The target is a KTSC domain-containing protein from Bacteroidota.

Target sequence: MTDYVSASGKKSGVTAYEIGKDFIKVEFNNSKIYTYRSSNNNKIMIEEMKSLALASEGLSTYIARNKLFLNFS

Starting nanobody (VHH), numbered sequentially along the chain: QVQLQESGGGLVQPGGSLRLSCAASGFTSDDSYEYWVRQAPEKGLEWVSTINPFDGSIYYKDSVKGRFTVSRDNAKNTLYLQMNSLKPEDAAQYYCARLDLSRGQRKYRGQGTQVTVSS

The predicted pose of the binder on its target:
């Protein structure tokens, strides 16, 4: 997985991520890993998560704001 | 040997336009996410746009949709960001970047090019 280090220095619960063709995996607090797949989520939301992970900013906030609309395993 | 070089920044009035270029060398083109980020002074990086390498889809931050357009010239291995209707809040150092999935998700970023918007 790729380390997630906030570019702004803000504290983040997200510590790592892994991007694939149709998924993103997100690690929280160096511990729990959740997989968000395009097959059971809005594709635009999954691609936005990938973009925020790539920017190393805003991913944790995005997940928190949209938790009612995100499915994971 | 891997390099990204941004150019095309400058000073523009509100409502003006600029086209940024990102020349890439030393990359294999397959399975790399290509993206633009920007950073204003004393701010964190802000995502601007991303190209999905698998289907070519392009995604934009809501605040730039309809004003910014990403395109690519494969022959020159160059990524472009056309910025129209520029606003003072668009002023930042703009970086092009890549996530190379074939090399353990290694990230690459250029040195950036400055965009200044003032009357």
């Amino acid at each position: 997985m790729t380390d997630y280090v906030s570019a702004s220095g803000k504290k983040s619960g997200v510590t790592a991520y892994e991007i694939g063709k149709d998924f993103i995996k997100v690690e929280f607090n160096n511990s729990k890993i959740y997989t968000y797949r395009s097959s059971n989520n809005n594709k635009i939301m999954i691609e936005e998560m990938k973009s925020l992970a790539l920017a190393s900013e805003g991913l944790s906030t995005y997940i928190a704001r949209n938790k009612l609309f995100l499915n994971f395993s | 040997q891997v390099q990204l070089q941004e150019s095309g920044g400058g000073l523009v009035q509100p409502g003006g336009s600029l086209r940024l270029s990102c020349a890439a060398s030393g990359f294999t083109s397959d399975d790399s996410y290509e993206y633009w980020v920007r950073q204003a002074p004393e701010k964190g990086l802000e995502w601007v746009s991303t190209i999905n390498p698998f289907d070519g889809s392009i995604y934009y931050k809501d605040s730039v949709k309809g004003r910014f357009t990403v395109s690519r010239d494969n022959a020159k291995n160059t990524l472009y960001l056309q910025m129209n209707s520029l606003k003072p809040e668009d002023a930042a150092q703009y970086y092009c970047a890549r996530l190379d999935l074939s090399r353990g998700q290694r990230k690459y970023r250029g040195q950036g090019t400055q965009v200044t918007v003032s009357s």

All structures and outcomes here are computational predictions, not measurements.

With Asn52→Arg in place, the binder is predicted to bind worse than the parent, meaning the best design so far, here the starting nanobody. Asn52 in CDR2 hydrogen-bonds to target Glu47. Arginine could in principle pair with that carboxylate, but the mutant has no reliable pose, so contacts cannot explain the loss. The parent stays.

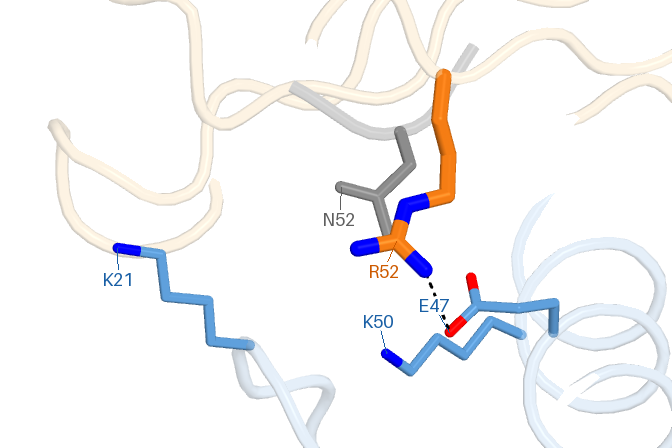
Asn52→Arg beside target Lys21, Glu47 and Lys50, with the old side chain gray, the new one orange and target residues blue. Here and below, any dashes link polar atoms that lie close in one sampled model; the text counts only contacts that most of the models share.

The Asp55→Gly + Lys107→Leu mutant is modelled as a far weaker binder than the parent and is dropped. Asp55 in CDR2 forms a salt bridge with target Lys43, and Lys107 in CDR3 hydrogen-bonds to target Ser56. Neither replacement has a side chain capable of these interactions, though their separate costs are unknown.

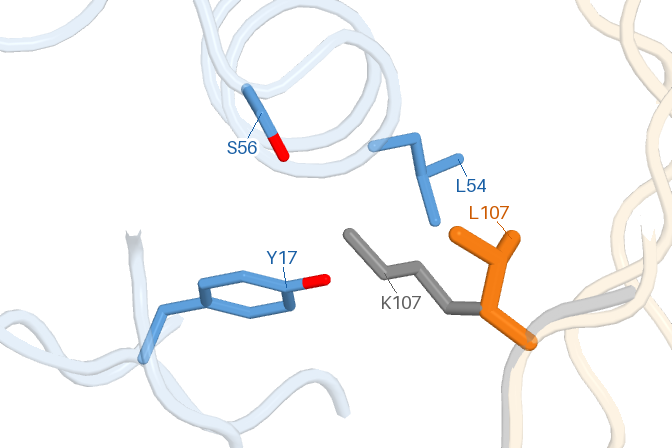
Lys107→Leu laid onto the parent's pose, near target Tyr17, Leu54 and Ser56.

Against the parent, Tyr33→Asp + Phe54→Ile loses heavily on predicted binding. Tyr33 in CDR1 lies against target Ile19, Lys50 and Leu54 and hydrogen-bonds to that lysine, while Phe54 in CDR2 rests on target Lys21. Both rings go, and a short, charged aspartate probably suits the hydrophobic Ile19 and Leu54 poorly. Neither substitution is kept.

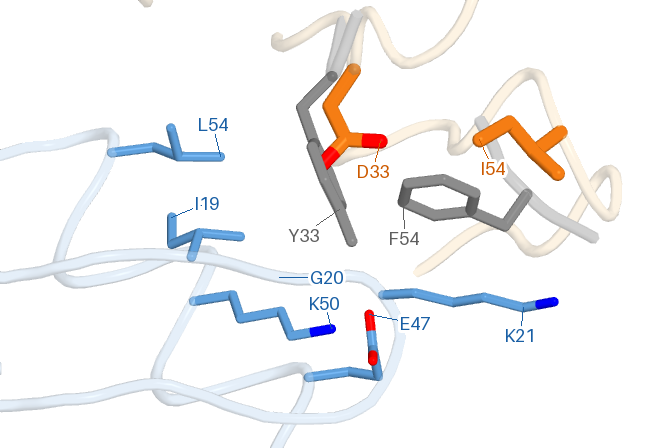
Tyr33→Asp + Phe54→Ile on the parent's pose, with target Ile19, Lys21, Lys50 and Leu54.

Calculations indicate that Thr50→Ser + Gly104→Ala strongly disfavors complex formation, so the parent stands. Thr50 in CDR2 hydrogen-bonds to target Ser51, and Gly104 in CDR3 only grazes target Thr2. Serine keeps the hydroxyl but lacks the methyl that may orient it, while alanine restricts the loop backbone. Either could be responsible.

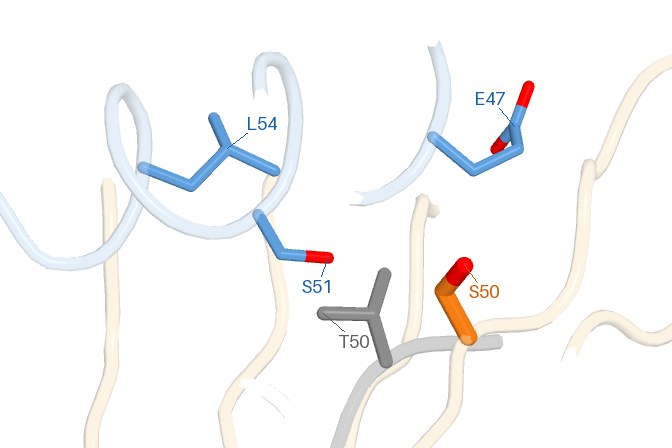
Thr50→Ser beside target Glu47, Ser51 and Leu54.

Carrying Glu34→Met, the binder is expected to bind far worse, and the parent is retained. Glu34 in CDR1 makes no steady contact with the target, and the mutant cannot be placed with confidence. The contacts leave this result unexplained.

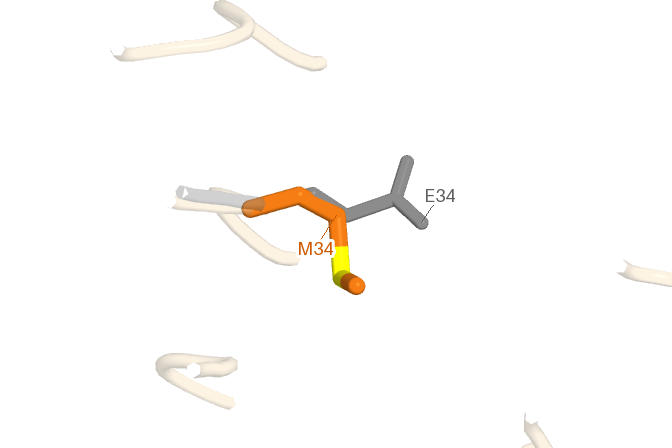
Glu34→Met on the parent's pose, with no target residue close enough to draw.

The Gly104→Arg + Gln105→Ser mutant is a far weaker predicted binder and is set aside. Gln105 in CDR3 lies along target Glu18 and hydrogen-bonds to the backbone of target Ile19. Serine may be too short to reach that strand, or arginine may disturb the loop where glycine brushes target Thr2.

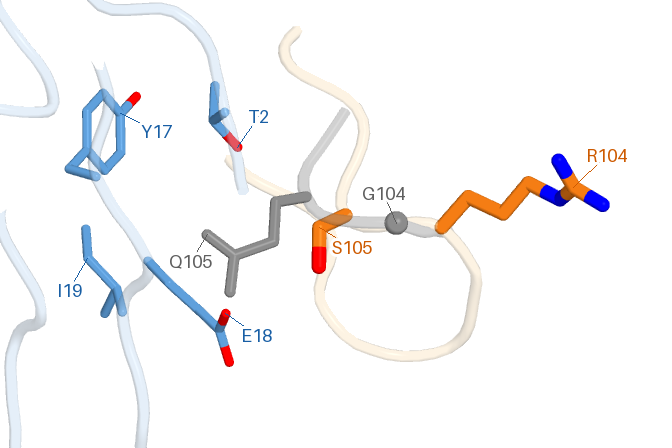
Gly104→Arg + Gln105→Ser on the parent's pose, near target Thr2, Tyr17, Glu18 and Ile19.

Against the parent, Phe54→Tyr roughly ties on computed binding and is not adopted. Either ring rests on target Lys21, suggesting that the added hydroxyl offers little. The hydrogen bond from binder Lys107 to target Ser56 disappears without an evident net cost.

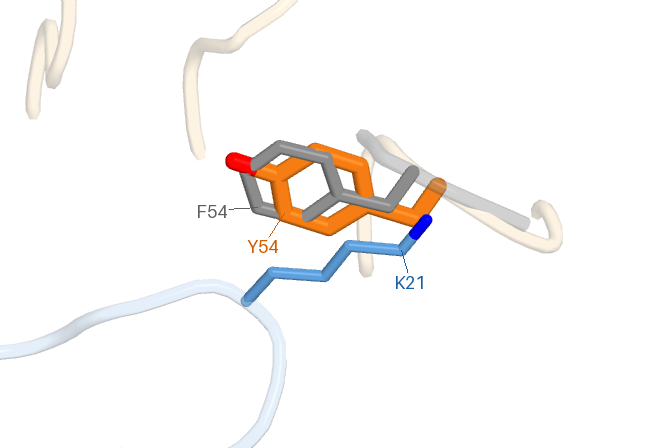
Phe54→Tyr beside target Lys21.

Modelling indicates that Tyr33→Asn + Tyr59→Phe strongly disfavors the complex, and the pair is discarded. Asparagine is unlikely to cover target Ile19, Lys50 and Leu54 as the ring does. Tyr59 in CDR2, which leans on target Glu47, loses only its hydroxyl. The change at binder position 33 is chemically larger, but its effect is not isolated.

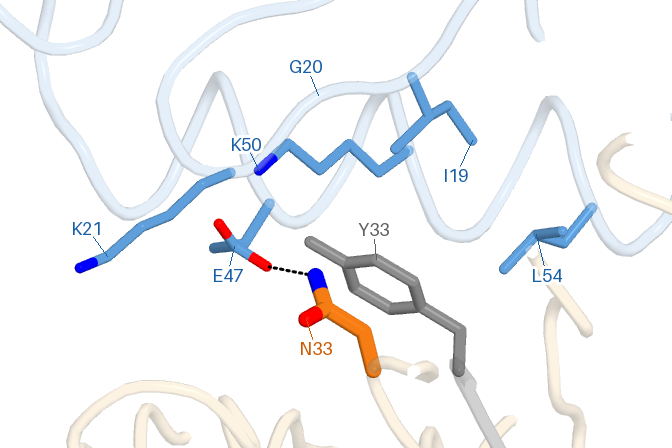
Tyr33→Asn among target Ile19, Glu47, Lys50 and Leu54.

With Glu34→Met + Asn52→Arg in place, the binder is predicted to bind far better, and it becomes the parent. Where Asn52 offers a hydrogen bond to target Glu47, Arg52 forms salt bridges with target Asp22 and Glu47, hydrogen-bonds to the Lys21 backbone and lies against Lys43 and Glu47. These gains apparently outweigh the nearby positive charges of target Lys43 and Lys50. Elsewhere, binder Tyr33 gains a hydrogen bond to target Glu47, binder Tyr59 meets target Ile44, and binder Lys107 hydrogen-bonds to target Tyr17.

Each substitution alone lowers predicted binding, so the benefit depends on the pair. Met34 has no steady target contact and may instead help arrange the binder's loops, although the contacts do not show how.

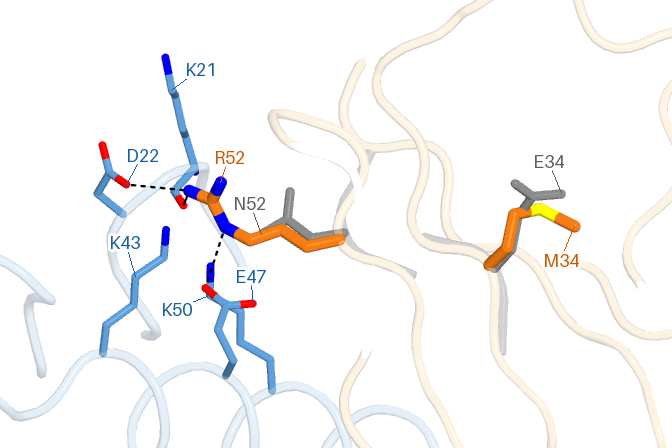
Glu34→Met + Asn52→Arg with target Lys21, Asp22, Lys43, Glu47 and Lys50.

The Tyr35→Met mutant is computed to bind far more weakly than the new parent. Tyr35 in CDR1 sits against target Leu54. Methionine is also hydrophobic, yet yields no dependable pose, which suggests that this site needs the breadth or rigidity of the ring. Tyr35 stays.

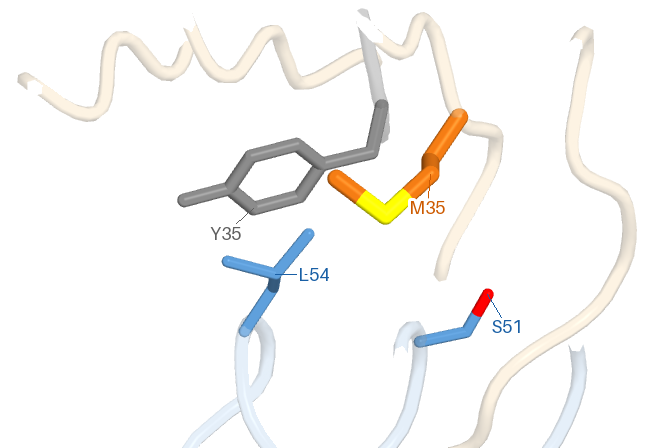
Tyr35→Met beside target Ser51 and Leu54.

Against the parent, Arg52→Asp loses by a wide margin in predicted binding. It removes the salt bridges to target Asp22 and Glu47 and puts a short, negative side chain near both, probably turning attraction into repulsion. The neighboring target lysines do not appear to compensate, and Arg52 is kept.

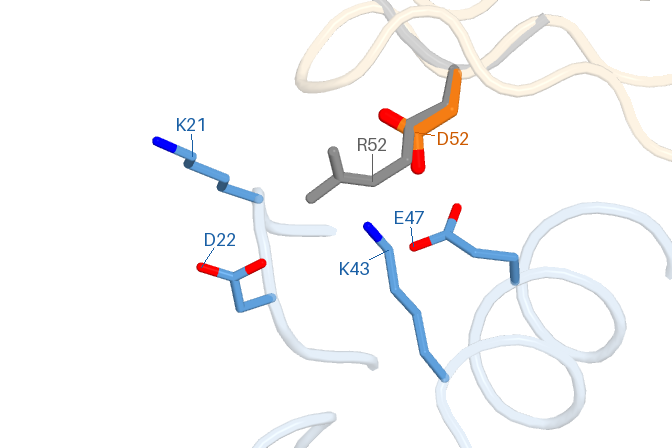
Arg52→Asp on the parent's pose, near target Lys21, Asp22, Lys43 and Glu47.

Calculations indicate that Leu99→Tyr favors complex formation, making this mutant the parent. Tyr99 in CDR3 touches target Ile19 and Leu54, as leucine does, and its broader ring may fill that hydrophobic patch better. Binder Leu101 gains contact with target Gly20, while binder Gln105 loses both its packing and its backbone hydrogen bond with target Ile19. Some of the benefit may therefore come from the loop resettling.

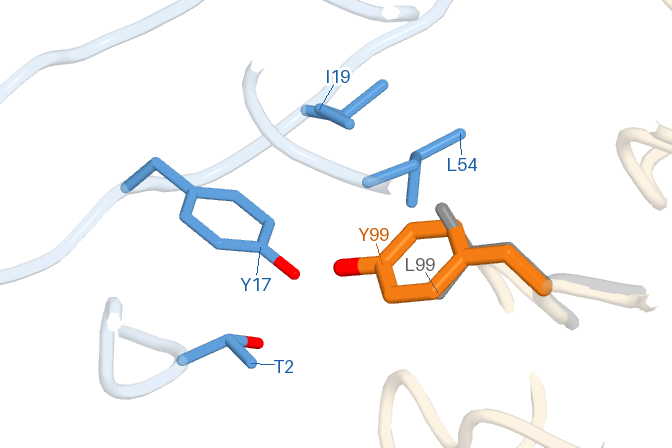
Leu99→Tyr among target Thr2, Tyr17, Ile19 and Leu54.

With Tyr33→Asn + Lys107→Asp, the binder is expected to bind far worse, leaving the parent unchanged. Tyr33 now hydrogen-bonds to target Glu47 and Lys50 as well as covering Ile19 and Leu54, and binder Lys107 donates a hydrogen bond to the target's Leu54 backbone. Asparagine lacks the ring's reach and an aspartate side chain cannot act as that donor, so both may contribute.

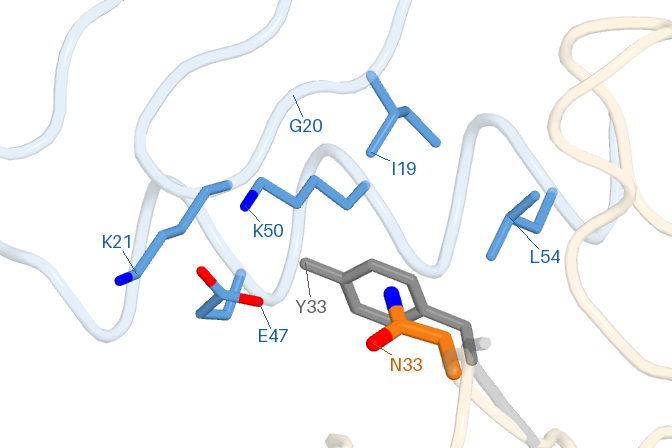
Tyr33→Asn on the parent's pose, with target Ile19, Glu47, Lys50 and Leu54.

The Thr50→Tyr + Arg52→Asn mutant is modelled as a far weaker binder and is dropped. Tyrosine may crowd the spot where Thr50 hydrogen-bonds to target Ser51. Reverting Arg52 gives up the salt bridges to target Asp22 and Glu47 and recreates the binder's unfavorable pairing of Met34 with Asn52, so the loss cannot be assigned to tyrosine.

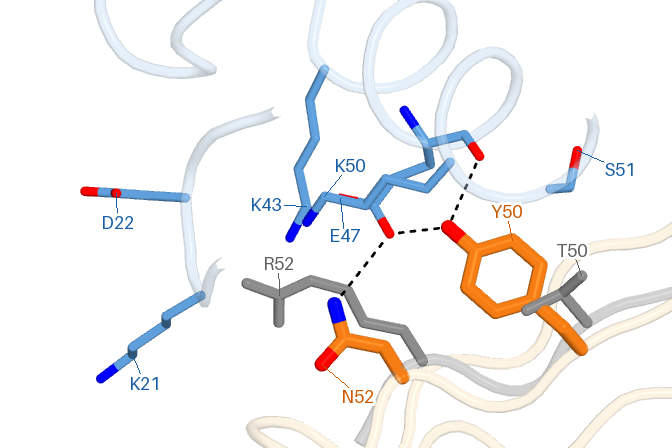
Thr50→Tyr + Arg52→Asn near target Asp22, Lys43, Glu47 and Ser51.

Against the parent, Thr50→His + Tyr59→Asp falls far behind on computed binding and is not kept. Histidine may not fit where threonine bonds to target Ser51. Aspartate removes the ring lying on target Ile44 and Glu47 and could repel that glutamate.

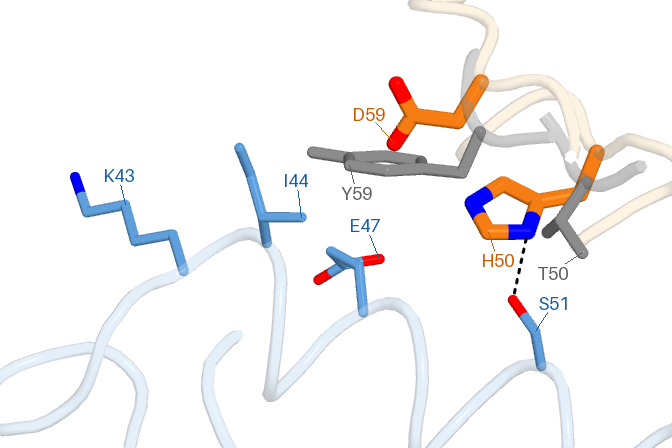
Thr50→His + Tyr59→Asp beside target Lys43, Ile44, Glu47 and Ser51.

Modelling indicates that Tyr33→Asn + Tyr59→Ser strongly disfavors the complex, and the parent stands. Small polar side chains replace one ring over target Ile19, Lys50 and Leu54 and another over target Ile44 and Glu47. Lost packing is a plausible cause, though no trustworthy pose confirms it.

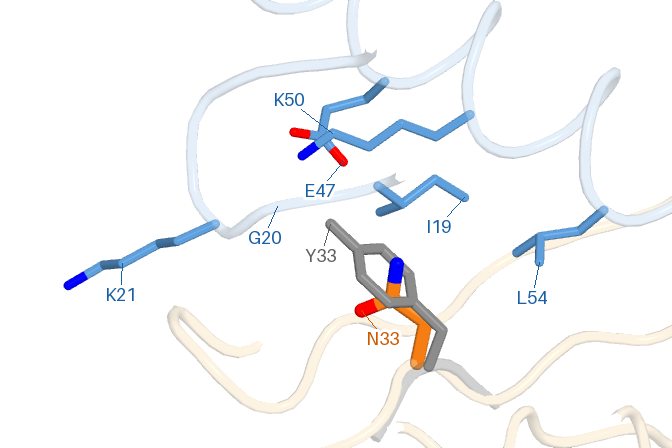
Tyr33→Asn laid onto the parent's pose, near target Ile19, Glu47, Lys50 and Leu54.

The best design carries Glu34→Met + Asn52→Arg + Leu99→Tyr. It is predicted to bind far better than the starting nanobody, with moderate confidence in the modelled interface.

Final sequence: QVQLQESGGGLVQPGGSLRLSCAASGFTSDDSYMYWVRQAPEKGLEWVSTIRPFDGSIYYKDSVKGRFTVSRDNAKNTLYLQMNSLKPEDAAQYYCARYDLSRGQRKYRGQGTQVTVSS

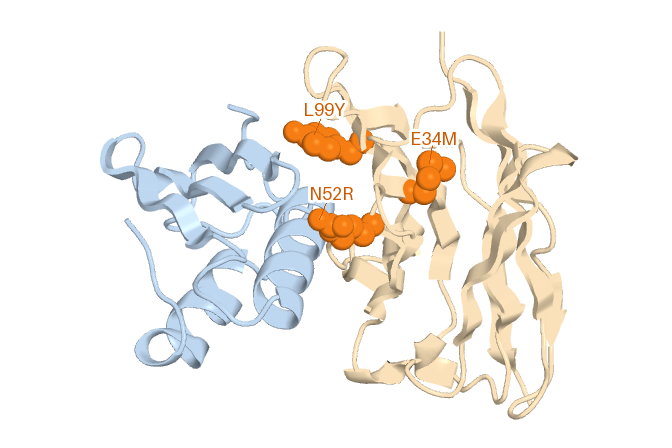
The final complex, with the target pale blue, the binder pale orange and the side chains that differ from the start as orange spheres.

The predictions favor aromatic cover for the target's Ile19 and Leu54 patch, supplied by binder Tyr33, Tyr35 and Tyr99. They also favor a long, positive Arg52 bridging target Asp22 and Glu47, provided that binder Met34 accompanies it. Around this core, the favored design keeps a small hydroxyl-bearing Thr50 for target Ser51, an acidic Asp55 for target Lys43, an aromatic Tyr59 over target Ile44 and Glu47, and a hydrogen-bond donor, Lys107, for the target's Leu54 backbone. Support for these surrounding residues and for Tyr33 is less direct, because each is changed only alongside another position. Binder position 54 accepts phenylalanine or tyrosine against target Lys21.

The predictions argue against trading the binder's interface rings for small or flexible side chains, placing an acid near target Asp22 and Glu47, and separating Met34 from Arg52.